Scientist: The target is an SIS domain-containing protein from Alphaproteobacteria, possibly just one domain of it: MSLSKKLNNFIKKYESNFVSILKKIQKKDILNLCNQILDVKKKKSKIMIFGNGAGASIASHFANDLTNTSGIRAMSYDNTAQITCLSNDYLFQNWVKKIINFYANNNDLVILLSASGNSKNMINAAKFCKKKKINYFSITGFKKQNKLNLNSSNKIWINSLSYNYVEMSQLFILLSIVDFFNKNN

The starting design is a 70-residue minibinder: VTKKEARELIKVLQPQADPLEAQVKAVMDLSSGDAMSENDKILEAIEDPLWAQLMAVQNMIDALEEVLAQ

Predicted starting complex, target first:
């Protein structure tokens, strides 16, 4: 089989798999996230969004895109100085929690992205938010039984064991919400 | 292992997962979210073994569910 045929067959299956994953996401959980973002808008508070690796890029772009198109303030707090300084001074597992401690105000929403749902820096952030009664929402994948899903009912779970399908689904959900608010304000 | 046997074993194992889940959640709820806290280090020493036990039970259930899916 030629490289061209192998690639075309792969992409066709990849598309089908991705669509199947998206269709299984519980729409009520997406609605729950939308309602919490609407509450942020009503109360003139802000969104703080965090992720690791590709999740950091997703968080950064979502924060920019939501703010630019809807006027809902969102920040990703992901510059190199913040990440490296806080990781060095307080451990990597604490850097997200430290940012939340420094910058979260009443009625802010924290969004935590973790493909596994078991990333220690996101779990610590979630535990801190719960202890301090800071509103937070998680978007996870892999196994449904993960620590972020256990910690709160404010969650979206993506049924895939693939980093790339989970991360693409996270971006799909978040940008769908941006477009929804832009067209239905 | 037959599908009937798998269903019977899941029926025995599932009730073991629920208390472990509740115990993990209870320990997590006491945490401050600070990995440098001495209290959180103690809580993690309790949480991690409970989580491992929960995952072991869930892995057994997952294997039996594979039988049912065939």

How does it sit?

Colleague: Every structure and outcome here is a prediction, with no measured affinity behind it. Two binder helices and their connecting loop cover a lysine-rich surface. Helix 1 rests against target L150 and K127, the loop reaches target Y90, L91, N94 and K97, and helix 2 offers acidic side chains to target K120, K127, K143 and K147.

Scientist: What does L30A+D34E+A35V do, at the end of helix 1 and in the loop?

Colleague: It scores far below the start. Position 30 only grazes the target either way. Binder D34 has a hydrogen bond to target N94 and a salt bridge to K97, and the longer glutamate makes neither. V35 meets target Y90, K97 and K98 but loses alanine's backbone bond to N94.

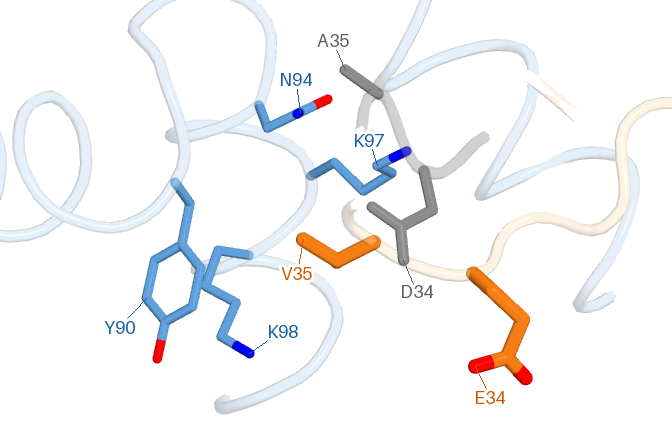
D34E and A35V near target Y90, N94, K97 and K98, with old side chains gray, new ones orange and target residues blue. Throughout, dashed lines are the polar contacts of just the one model drawn; only those that persist from model to model count as bonds in the text.

Scientist: And E47A+M55S+Q58D, in helix 2?

Colleague: Far below the start, with no reliable placement. Alanine cannot make E47's salt bridges to target K127 and K147, a plausible cost, though both residues near target Q145 change too.

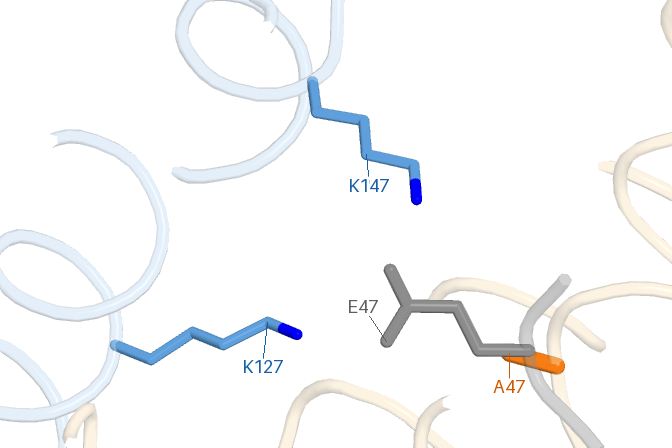
E47A laid onto the earlier pose, beside target K127 and K147.

Scientist: What about E21Q+K25W+D34A, in helix 1 and the loop?

Colleague: This also scores far below the start, and its pose is uncertain. The original E21 and K25 lie against target L150, and alanine lacks the carboxylate D34 offers target N94 and K97. Their effects cannot be separated.

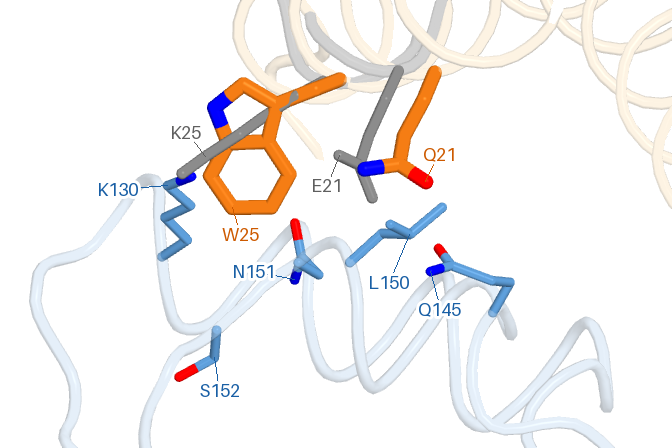
E21Q and K25W near target K130, L150 and N151.

Scientist: How does S31P+M36S+L68I fare?

Colleague: It falls far below the start. In the loop, P31 gives up serine's contact with target K127, and little S36 loses methionine's hydrophobic contact with target Y90 and L91. Binder D34's polar bonds go too. Position 68, in helix 2, stays off the interface.

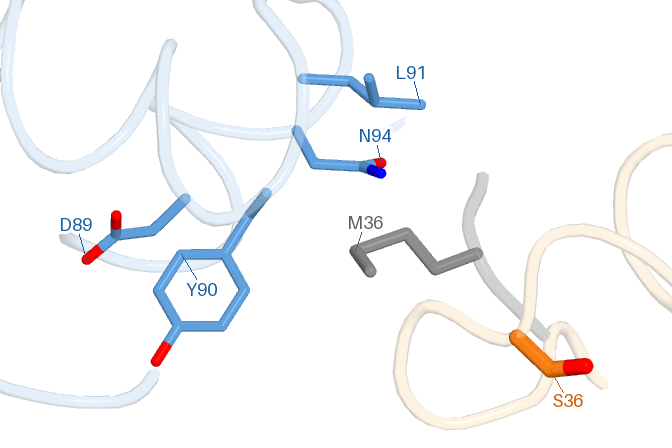
M36S near target Y90, L91 and N94.

Scientist: What of W51Y alone, in helix 2?

Colleague: It scores above the start and becomes the incumbent. Tryptophan rests against target N146 and K147. Tyrosine nestles among target N118, K147 and L150, hydrogen bonding to N118 and the backbone of Q145. A smaller ring with a hydroxyl seems to suit this partly polar site.

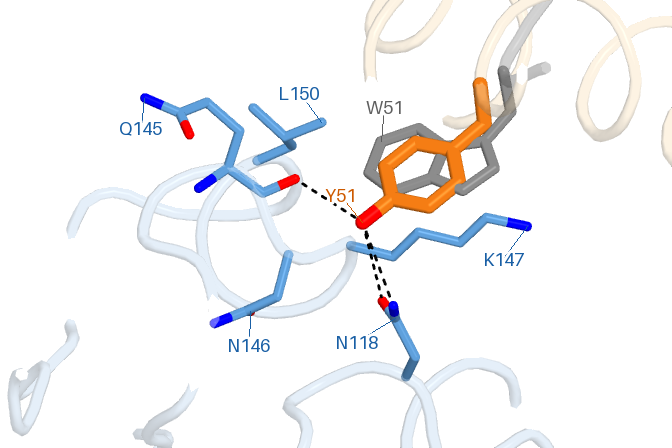
W51Y among target N118, Q145, N146, K147 and L150.

Scientist: Building on that, V24I+S31H+G33Q?

Colleague: Far below the incumbent. Position 24, in helix 1, skims target L150 either way. In the loop, H31 loosens the contact with target K127, Q33 loses glycine's light touch on the surface, and binder D34 loses its polar bonds. The larger residues may unseat the loop.

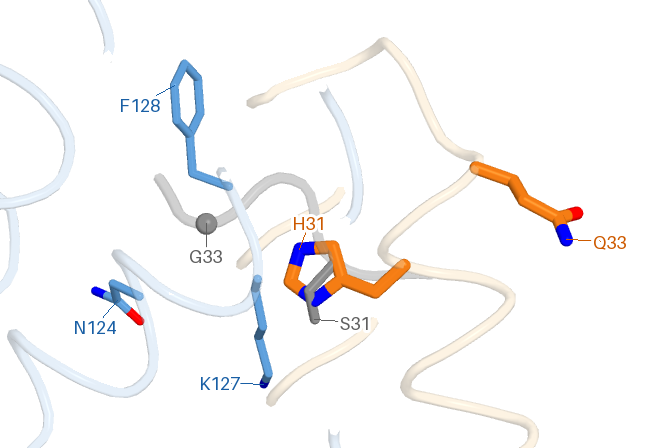
S31H and G33Q near target N124, K127 and F128.

Scientist: And S37D+A56V+M60K, in the loop and helix 2?

Colleague: This candidate scores above the incumbent and takes its place, carrying Y51 along. None of these positions holds a lasting contact with the target, before or after, so contacts don't explain the gain, and no single replacement can be credited.

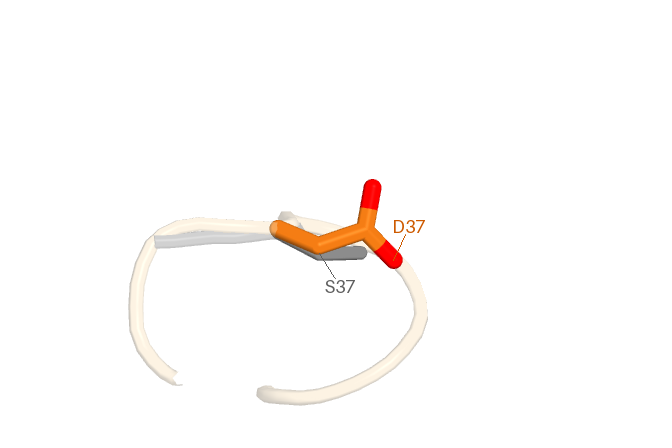
S37D, with no target residue close enough to draw.

Scientist: What happens with D29N+E47L+D48E, across both helices?

Colleague: The score drops far below the incumbent's. Neutral N29 loses the salt bridge to target K130, and L47 those to K127 and K147. E48 still pairs with target K147 but no longer with K120. Leaving these lysines with fewer partners probably hurts.

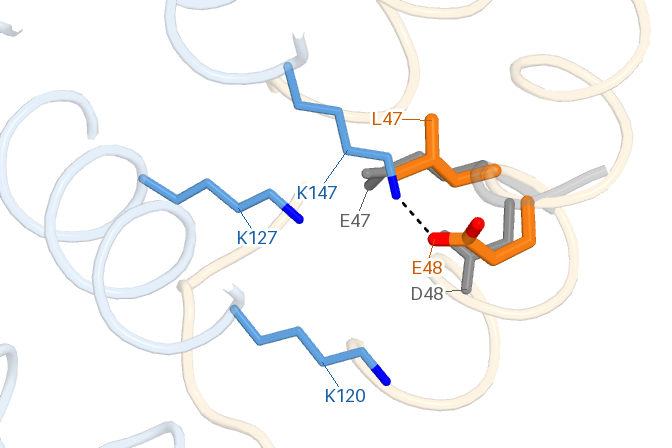
E47L and D48E beside target K120, K127 and K147.

Scientist: What does G33I do by itself in the loop?

Colleague: It scores far below the incumbent. Isoleucine gains contacts with target F128, K131 and K132, but neighboring binder D34 lets go of target N94 and K97. Glycine's small size or backbone freedom probably lets the loop settle where D34 can reach them.

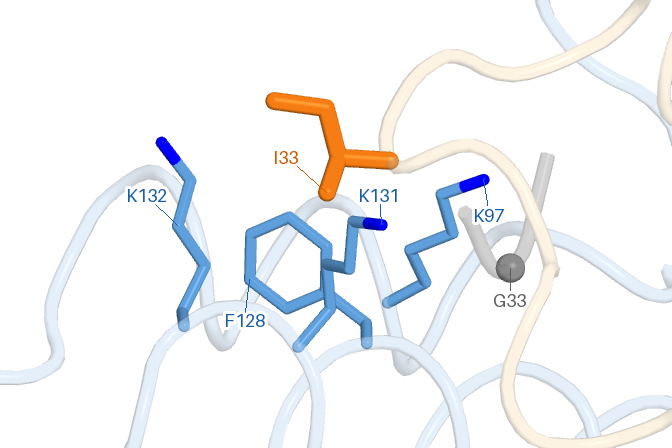
G33I near target K97, F128, K131 and K132.

Scientist: And G33N+M36T+Q58S?

Colleague: Far below the incumbent. In helix 2, S58 gains hydrogen bonds to target K143 and Q145. In the loop, however, N33 merely brushes target K131, T36 leaves target Y90 and L91, and binder D34 and A35 lose their bonds to target N94.

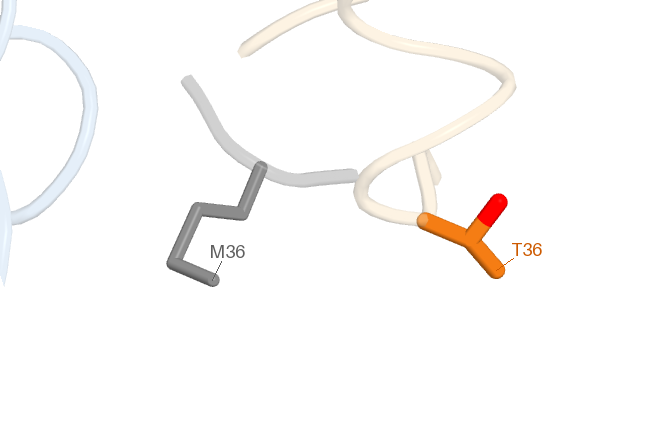
M36T, with no target residue close enough to draw.

Scientist: How about K25Y+S31Y+A35E, in helix 1 and the loop?

Colleague: It lands far below the incumbent. Y25 trades target L150 for a hydrogen bond to K130, and Y31 stays against target K127. E35 pairs with target K98, but its backbone bond to N94 goes, as do binder D34's contacts. The new bonds apparently don't compensate.

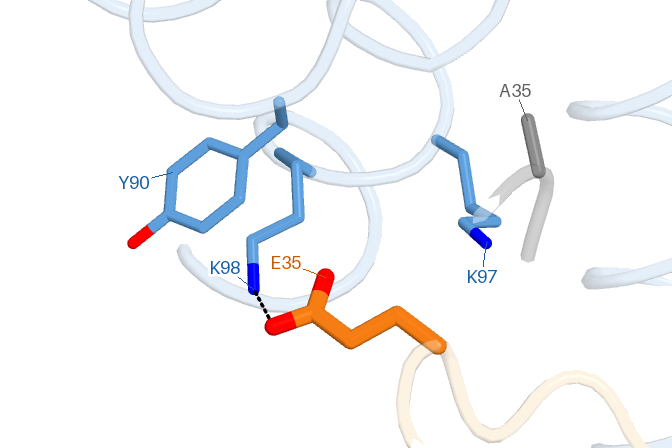
A35E near target Y90, K97 and K98.

Scientist: Where does D34H+A35Q+Y51S come out?

Colleague: Far below the incumbent, without a dependable pose. It alters both loop residues that bond to target N94 and removes the helix 2 ring lying against target N118, K147 and L150. Either change could matter.

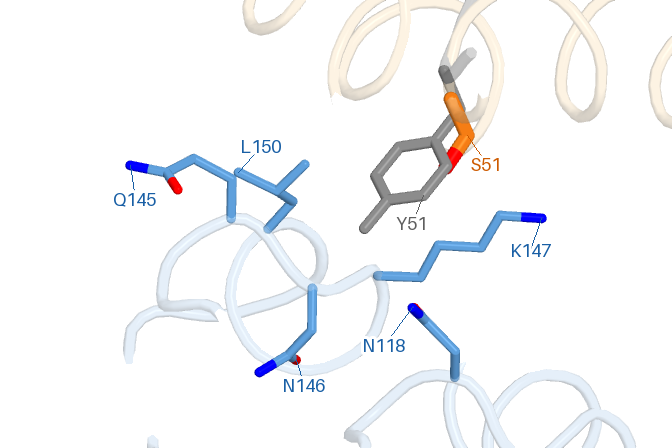
Y51S near target N118, Q145, K147 and L150.

Scientist: What about L54F, in helix 2?

Colleague: It scores about level with the incumbent, which stays. Leucine only grazes target L150, while the larger phenylalanine leans on target Q145. That extra contact brings no evident benefit.

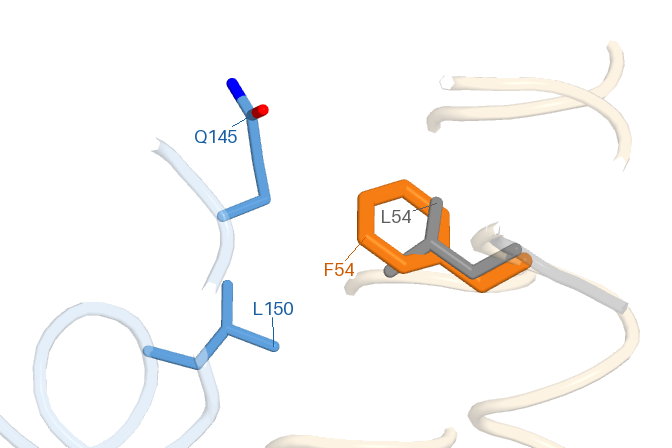
L54F beside target Q145 and L150.

Scientist: And E47D, in the same helix?

Colleague: That scores below the incumbent. Aspartate keeps the salt bridges to target K127 and K147 but loses glutamate's snug fit along K147. The extra methylene seems to matter as well as the charge.

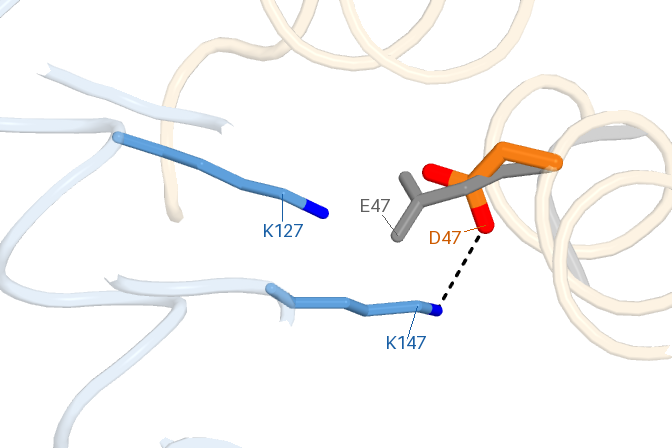
E47D beside target K127 and K147.

Scientist: What does A35N do in the loop?

Colleague: It comes in below the incumbent. Asparagine keeps the backbone bond to target N94 and adds a hydrogen bond to target N124, so the contacts don't account for the drop.

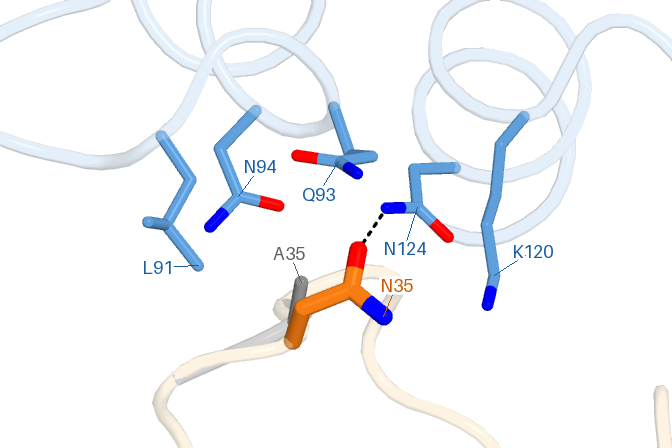
A35N near target L91, N94 and N124.

Scientist: And E21Q+G33K+E47D?

Colleague: Far below the incumbent. Q21 still touches target L150, and D47 keeps its salt bridges. K33 finds no stable partner, binder S31 leaves target K127, and binder D34 loses its bond to target N94. As E47D alone costs less, the other replacements probably add harm, most plausibly through the lost glycine.

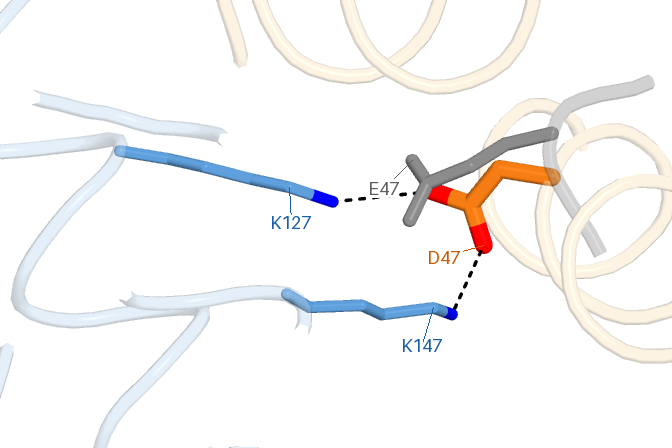
E47D with target K127 and K147.

Scientist: What about K25Y+S32W+Q58E?

Colleague: The candidate scores far below the incumbent. Y25 stays on target L150, while E58 hardly reaches target Q145. In the loop, W32 swaps serine's contact with target K131 for a broad patch including I123, K127 and N151. The binder shifts, perhaps to accommodate that ring, and its D29 loses the salt bridge to target K130.

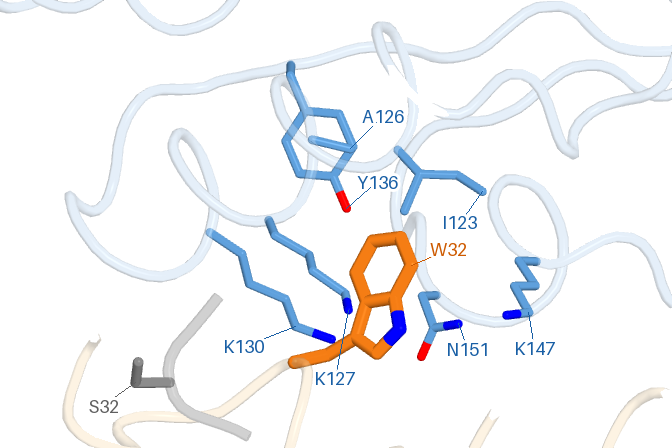
S32W near target I123, K127, K130 and N151, with the old binder laid onto the new pose.

Scientist: Which design is best overall?

Colleague: The one carrying S37D+W51Y+A56V+M60K, which scores far above the start and has a confidently predicted interface: VTKKEARELIKVLQPQADPLEAQVKAVMDLSSGDAMDENDKILEAIEDPLYAQLMVVQNKIDALEEVLAQ

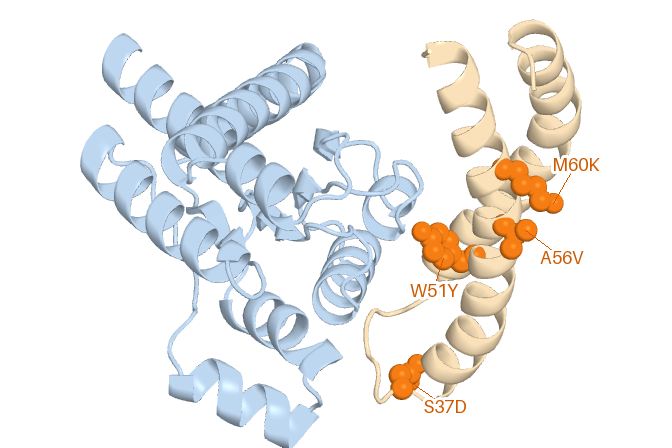
The final complex, target pale blue and binder pale orange, with side chains that differ from the start as orange spheres.

Scientist: So what does this target want from a binder?

Colleague: The predictions favor acidic side chains facing its lysines: binder D29 at target K130, E44 and D48 at K120, E47 and D48 at K147, and D62 at K143. Position 47, which also reaches target K127, does better with glutamate than aspartate. Position 51 favors tyrosine over tryptophan, combining ring contact with hydrogen bonds.

In the loop, they favor glycine at 33, alanine at 35, and D34 bonded to target N94 and K97. Binder M36 covers target Y90 and L91, and M28 lies against target K127, K147 and N151, though neither is tested alone. They argue against bulky loop replacements and against removing the acids, since added contacts repeatedly fail to make up for a disturbed loop or lost salt bridges.